Client: The target is GhoS, the endoribonuclease antitoxin of a type V toxin-antitoxin system from Pseudomonadota.

Target sequence: MARYTVRIELHSATWDHYKKLYEHMARAGYTDILTSGEGVKYKMPPGEYNIETSQTRDQVLESAKSCAGKVVSKYAVLVTESAGRSWDGLDRV

Starting nanobody: QVQLVESGGGLVQAGGSLRLSCTASGRTTNNYNVAWFRQAPGKEREFLATVLWEGDRTYYMDSVKGRFTISRDKGKNTVYLQMDSLKPEDTAVYYCTALNPLNLDEEYWGQGTQVTVSS

Co-folded model of the target and the binder:
């Protein structure tokens, strides 16, 4: 099992496009939630997603591209295998 | 091929409960992400909850979190949606879907089951 952070930028997109992206990503097994060491949950920035999976980094990339492509024709996807995440300024869930 | 059949819908009073079933035939969906959607008259389809192929992890939309529970019985090739504290606005046709996590173009949908919540 590895943990991935996925950043998706939808080009020429509205907020409604990002809402639809969220639905496709959730069905594919992604969350937009980070959990602190104290167990507090925070909402990730729009277009950023979390997954813990046995899939490879390249499989995660193809999965996220498939989701983005269902929403818009032009997008960018970055997948990072996460050794850890630090944040500030995120809303609590 | 995978065929999905929803059952358990019906008429229920507000505040009541229903348990929907989504049974797969043909092949097991134990290695698939299985989700529930609903569509109320005049509205777009709404994603509600999913149970993931890995570890049967679950995820819920805020609209149903705390009231609905998704679960999987791998032995029966069935996914359930337990719906508690039902409200008239939960009235909709409920659909289950199975999505291959390794090929997101491979997706199956059931025909839906009607849920009607009376006041």

Consultant: Every structure and every change in binding described here is a prediction, and none is a measurement.

Client: What does Tyr59→Arg do in the nanobody's CDR2, numbering sequentially along each chain?

Consultant: Tyr59 hydrogen-bonds to the target's Tyr22 and rests against Tyr22, Ala26 and Thr31. With arginine, the nanobody is more likely to bind, by the model, so this variant becomes the baseline. Arg59 keeps the Thr31 contact and hydrogen-bonds to the backbone of Gly29, while the binder's framework Glu44 gains a salt bridge with the target's Lys20. A side chain that reaches this loop's backbone may suit the site better than a ring.

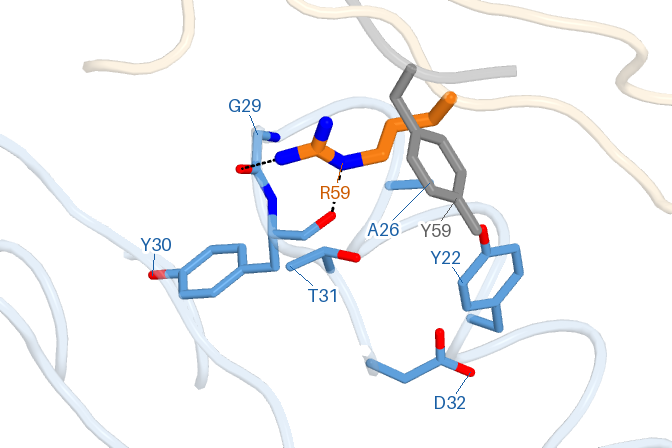
Tyr59→Arg, with the old side chain gray, the new one orange, and target residues including Tyr22, Gly29 and Thr31 blue. Only one of the repeated predictions is pictured each time, with dashes for its possible hydrogen bonds; the text goes by what most predictions agree on, which may be fewer bonds.

Client: What about Asn33→Arg in CDR1 together with Glu54→Leu in CDR2?

Consultant: Asn33 hydrogen-bonds to the backbone of the target's Arg27, and Glu54 only grazes Met1, Glu52, Thr53 and Ser54 in this baseline. The model makes the variant far less likely to bind. It finds no reliable placement for the nanobody, so there are no new contacts to read. Crowding by arginine or the loss of glutamate's polar tip could be responsible, but the pair doesn't separate them.

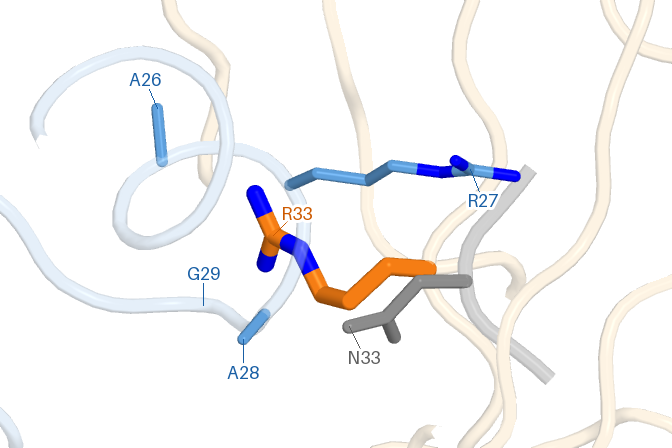
Asn33→Arg beside the target's Ala26, Arg27, Ala28 and Gly29.

Client: And Leu52→Ile with Arg59→Asn, both in CDR2?

Consultant: Leu52 lies against the target's Gly29, while Arg59 bonds to that residue's backbone and touches Thr31. This combination is more likely to bind, by the model, and both swaps enter the baseline. Ile52 still covers Gly29, Asn59 hydrogen-bonds to the backbone of Ala26 and Tyr30, and the binder's Asn33 picks up a bond to the backbone of Ala28. A compact amide plausibly fits where the target's helix turns into a loop, though neither swap can take the credit alone.

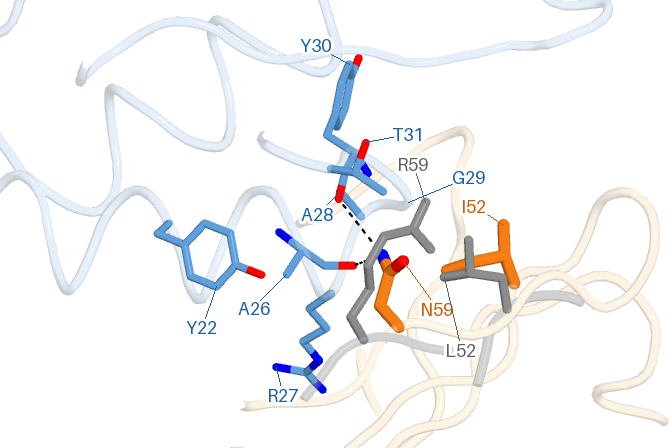
Arg59→Asn and Leu52→Ile near the target's Ala26, Gly29, Tyr30 and Thr31.

Client: In CDR3, how do Leu99→Asn and Pro101→Gln fare together?

Consultant: Leu99 leans on the target's Arg27, and Pro101 just brushes Gln55. By the model, binding becomes less likely, so neither is kept. Asn99 hardly meets Arg27, and Gln101 stays as marginal as the proline. The binder's Asn59 gains contact with Ala26, but its Asn33 loses the bond to Ala28, and its Leu104 leaves Ser63 and Ser66. Poorer cover of Arg27 or a looser loop without proline could each contribute.

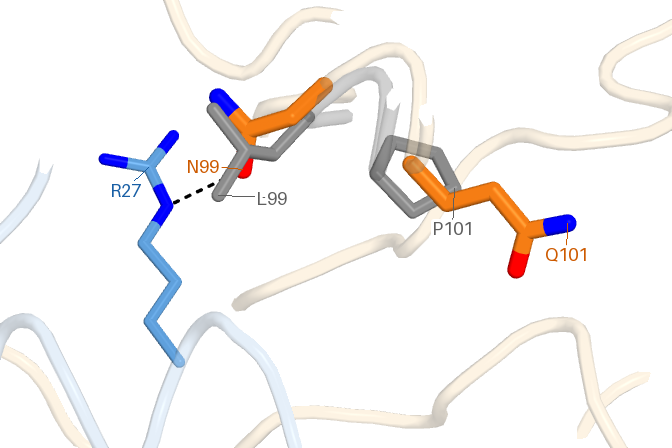
Leu99→Asn and Pro101→Gln, shown with the target's Arg27.

Client: Suppose CDR3 takes Asp105→Glu and Glu107→Lys.

Consultant: Asp105 has only a faint contact with the target's Ser66 and Lys70, whereas Glu107 forms a salt bridge with Arg27. The result is far less likely to bind, according to the model, and the baseline stands. Glu105 does form a salt bridge with Lys70, but Lys107 puts a positive charge near Arg27, and the binder's Leu104 loses its backbone hydrogen bond to Lys70. Turning attraction into repulsion at Arg27 is the likeliest cause, although it isn't isolated here.

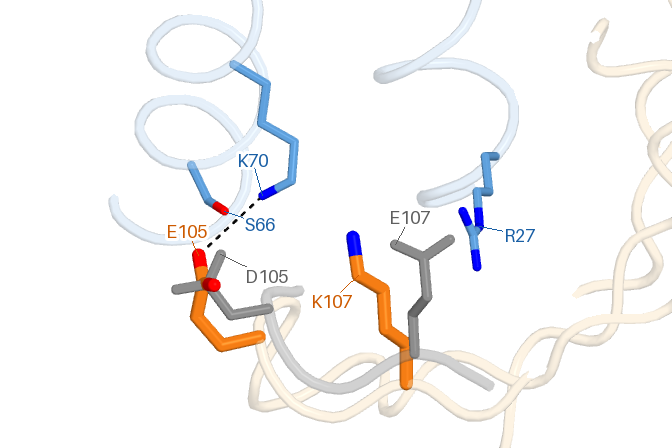
Asp105→Glu and Glu107→Lys with the target's Arg27, Ser66 and Lys70.

Client: What happens with Asn59→Ser?

Consultant: Asn59 hydrogen-bonds to the target's backbone at Ala26 and Tyr30. Serine leaves the nanobody less likely to bind, by the model, so asparagine stays. Ser59 makes neither bond and only skims Tyr22 and Thr31. Its hydroxyl probably lacks the reach to bridge the backbone as the amide does.

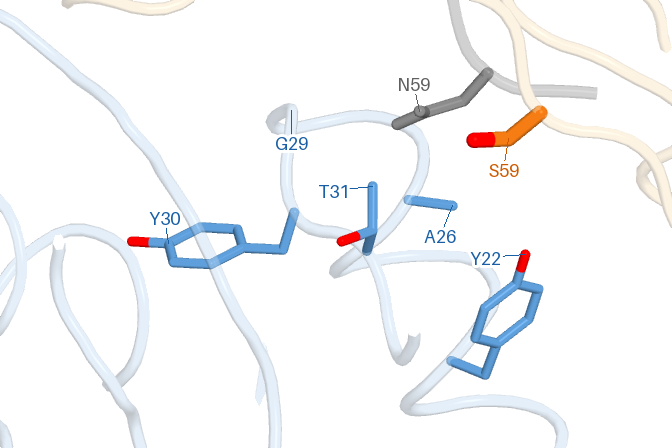
Asn59→Ser near the target's Tyr22, Ala26, Tyr30 and Thr31.

Client: And Asn33→Arg on its own?

Consultant: In this baseline, Asn33 bonds to the backbone of the target's Arg27 and Ala28. The model rates the variant far less likely to bind, and it is dropped. Again no dependable complex emerges, so this swap is damaging even without the change at position 54. A long, positive side chain may be both too bulky for the spot and too close to Arg27.

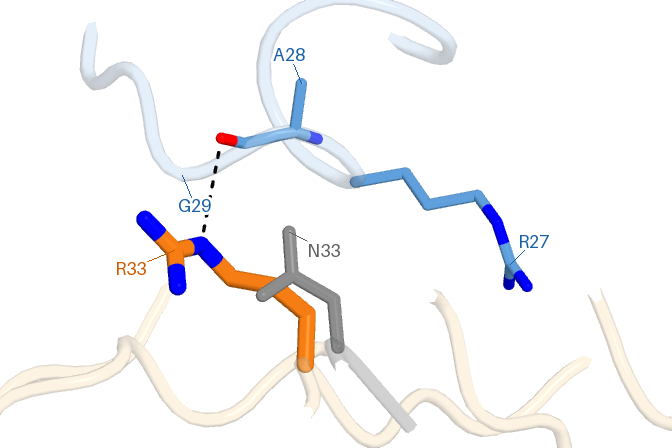
Asn33→Arg next to the target's Arg27, Ala28 and Gly29.

Client: What does Asn59→Tyr do, restoring the starting residue?

Consultant: It replaces the amide that bonds to the target's Ala26 and Tyr30 backbone. Compared with the baseline, the variant is less likely to bind, by the model, and isn't kept. Tyr59 lies against Gly29, Tyr30 and Thr31 but makes no hydrogen bond to them. With both a smaller and a larger residue falling short of asparagine, well-placed backbone bonds seem to matter more here than surface coverage.

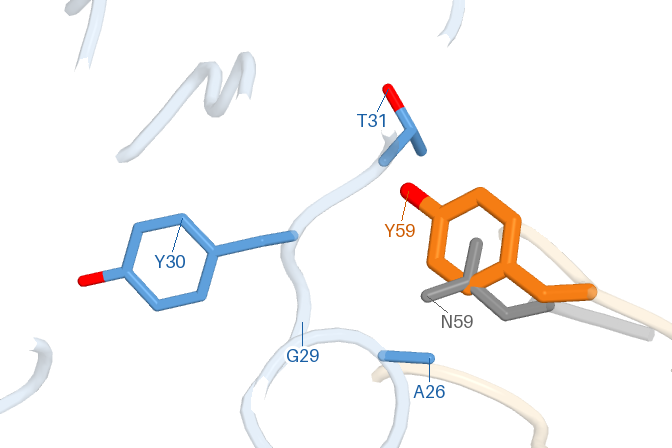
Asn59→Tyr beside the target's Ala26, Gly29, Tyr30 and Thr31.

Client: How about Leu99→Val?

Consultant: Leu99 sits against the target's Arg27. Binding is far less likely with valine, by the model, so leucine remains. Val99 scarcely reaches Arg27, the binder's Asn33 loses its bond to Ala28, and its Asn59 loses its bonds to Ala26 and Tyr30. A shorter side chain with no charge to attract the arginine may let the surrounding interface slip.

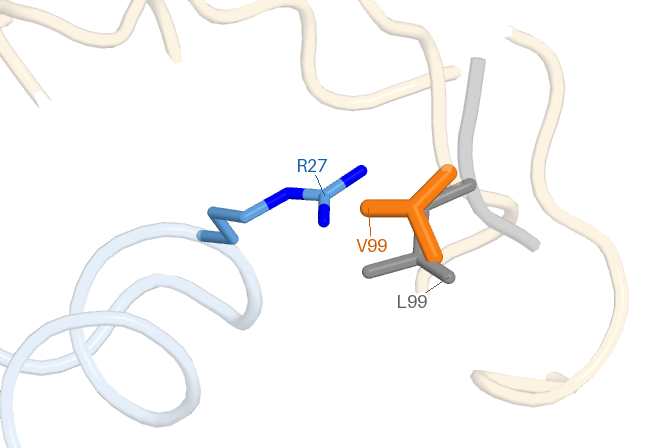
Leu99→Val, shown with the target's Arg27.

Client: What comes of Thr50→Gly in CDR2?

Consultant: Thr50 is another residue in contact with the target's Arg27. By the model, this variant is far less likely to bind, and the baseline is unchanged. Gly50 has no lasting contact with the target. Removing the side chain probably leaves a gap beside Arg27, and glycine may also make this part of the nanobody more flexible.

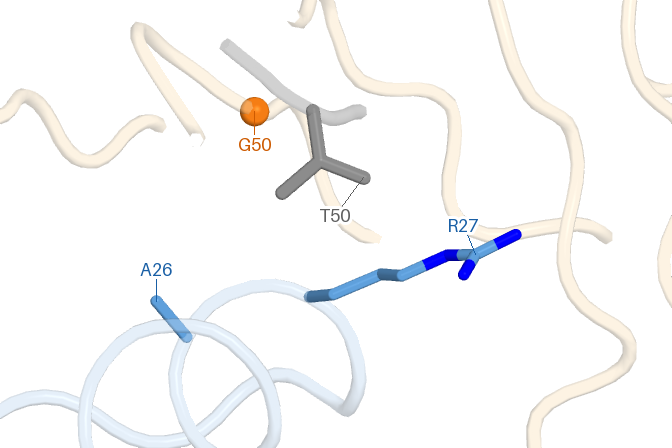
Thr50→Gly near the target's Ala26 and Arg27.

Client: And Glu54→Ser combined with Leu99→Met?

Consultant: Here Glu54 nestles against the target's Met1, Thr53 and Ser54, hydrogen-bonding to Thr53 and to both the side chain and backbone of Ser54. Leu99 touches Arg27. The pair makes the nanobody far less likely to bind, in the model's view, and is set aside. Met99 contacts both Arg27 and Ala28, but Ser54 of the binder holds on to nothing. The lost glutamate bonds are the more obvious suspect, though methionine's share is unknown.

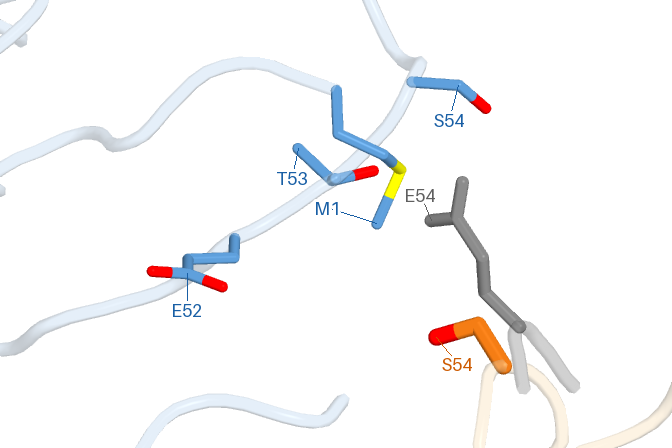
Glu54→Ser with the target's Met1, Glu52, Thr53 and Ser54.

Client: What about Leu99→Asp?

Consultant: The leucine offers the target's Arg27 only nonpolar contact. With aspartate, the variant is more likely to bind, by the model, and becomes the baseline. Asp99 forms a salt bridge with Arg27. The binder's Thr50 gains a hydrogen bond to Arg27's backbone, while its Asn33 gives up its bonds to Arg27 and Ala28. Charge pairing probably explains why this short side chain helps where valine hurts. The similarly sized but neutral asparagine fits that reading, although it comes with a second swap.

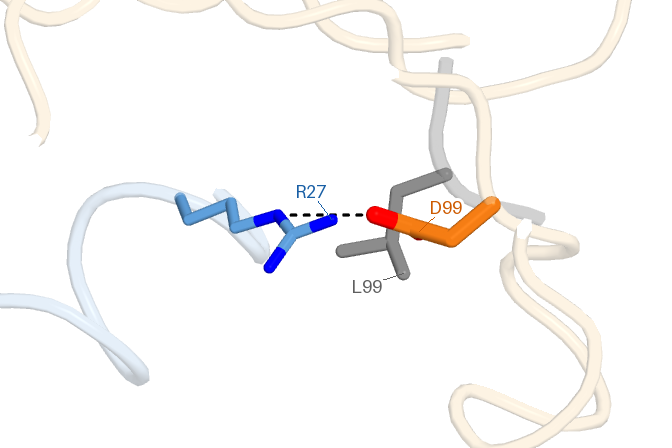
Leu99→Asp, shown with the target's Arg27.

Client: How does Thr50→Glu fare?

Consultant: Thr50 now both touches the target's Arg27 and hydrogen-bonds to its backbone. The model finds glutamate far less likely to support binding, so threonine stays. No trustworthy arrangement of the complex is predicted. Glutamate may be too long for the space, or may crowd negative charge near the binder's Asp99. Together with the glycine result, this suggests a snug site that needs a small side chain.

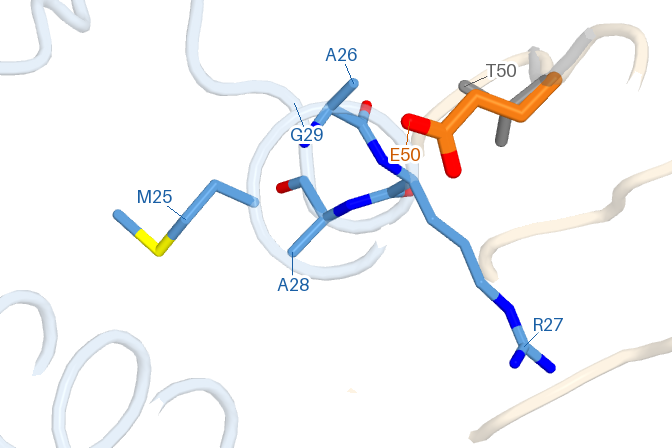
Thr50→Glu, with the variant laid onto the earlier design's pose near the target's Ala26, Arg27 and Ala28.

Client: And Glu54→Lys?

Consultant: Glu54 touches the target's Met1 and hydrogen-bonds to Thr53 and Ser54. This variant is far less likely to bind, by the model, and is not carried forward. The nanobody has no convincing docked position. Lysine cannot accept hydrogen bonds as a carboxylate does, which may be the problem. Leucine and serine at this position also appear in much poorer variants, though each alongside another swap.

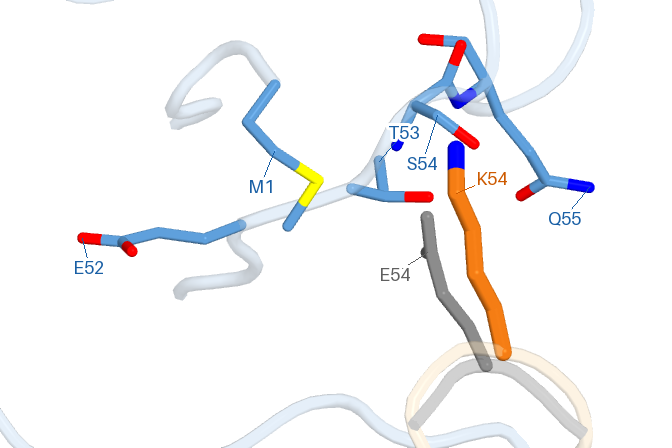
Glu54→Lys, with the variant laid onto the earlier design's pose near the target's Met1, Thr53 and Ser54.

Client: What does Arg57→His do in CDR2?

Consultant: Arg57 hydrogen-bonds to the backbone of the target's Gly29. Histidine makes binding less likely, by the model, so arginine is retained. His57 keeps no steady hold on the target, probably because its ring cannot reach as far as arginine's long chain.

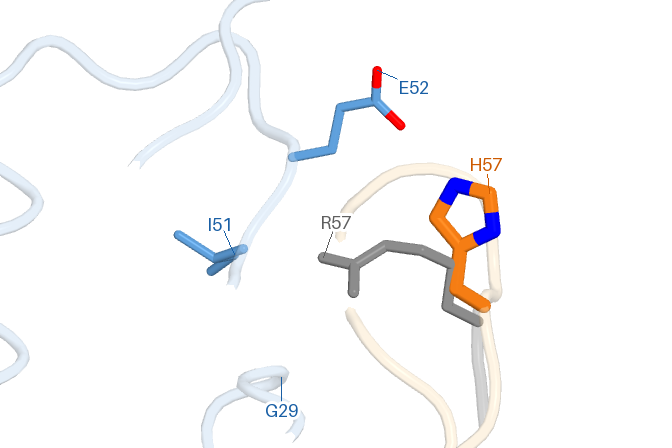
Arg57→His near the target's Gly29, Ile51 and Glu52.

Client: And Leu104→Glu in CDR3?

Consultant: Leu104 rests on the target's Ser66, and its backbone hydrogen-bonds to Lys70. By the model, the variant is less likely to bind, and the baseline holds. Glu104 still touches Ser66, but the backbone bond is gone and no salt bridge with Lys70 replaces it. Leucine may seat the loop better against this helix.

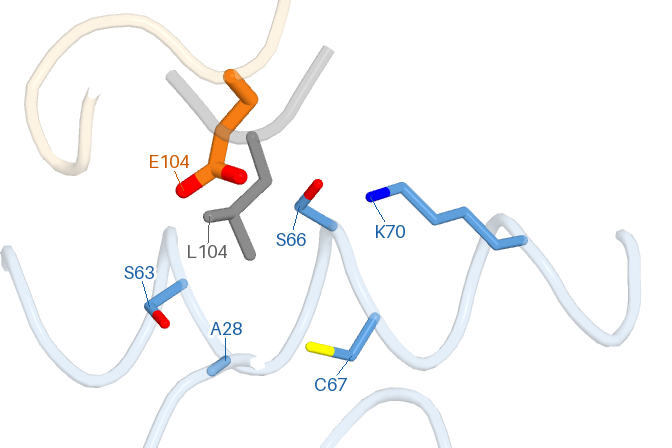
Leu104→Glu beside the target's Ser63, Ser66 and Lys70.

Client: Which design comes out best overall?

Consultant: The one carrying Leu52→Ile, Tyr59→Asn and Leu99→Asp. By the model, it is far more likely to bind than the starting nanobody, and its interface is predicted with confidence.

Final sequence: QVQLVESGGGLVQAGGSLRLSCTASGRTTNNYNVAWFRQAPGKEREFLATVIWEGDRTNYMDSVKGRFTISRDKGKNTVYLQMDSLKPEDTAVYYCTADNPLNLDEEYWGQGTQVTVSS

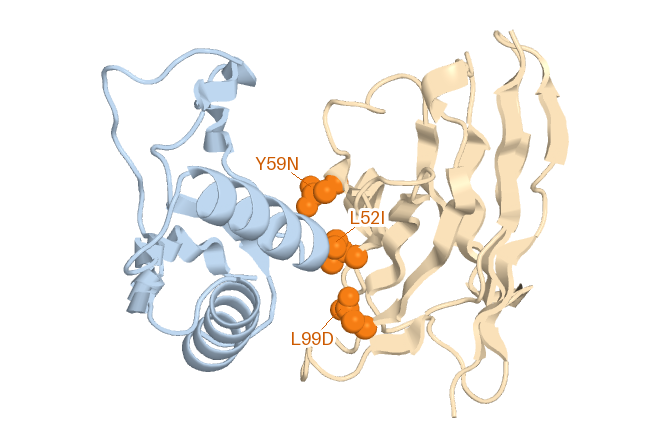
The whole final complex, with the target pale blue, the binder pale orange and the side chains that differ from the start as orange spheres.

Client: So what does this target want from a binder?

Consultant: Above all, the predictions favor surrounding the target's Arg27. The binder's Asp99 and Glu107 supply salt bridges, Thr97 a hydrogen bond, and Phe37 and Phe47 aromatic packing, while a compact Thr50 meets the backbone.

They also favor hydrogen bonds to the neighboring backbone, from an amide at binder position 59 to Ala26 and Tyr30, and from a long arginine at 57 to Gly29, with nonpolar Ile52 alongside. Toward the edges, they favor glutamate at 54 for the target's Thr53 and Ser54, and leucine at 104 by Ser66 and Lys70.

They disfavor positive charge near Arg27, at binder position 33 and probably 107, as well as lysine at 54, valine at 99, and glycine or glutamate at 50. An acid is not enough merely because a basic target residue is close: it is predicted to help at 99, where it forms a salt bridge, and to hurt at 50 and 104.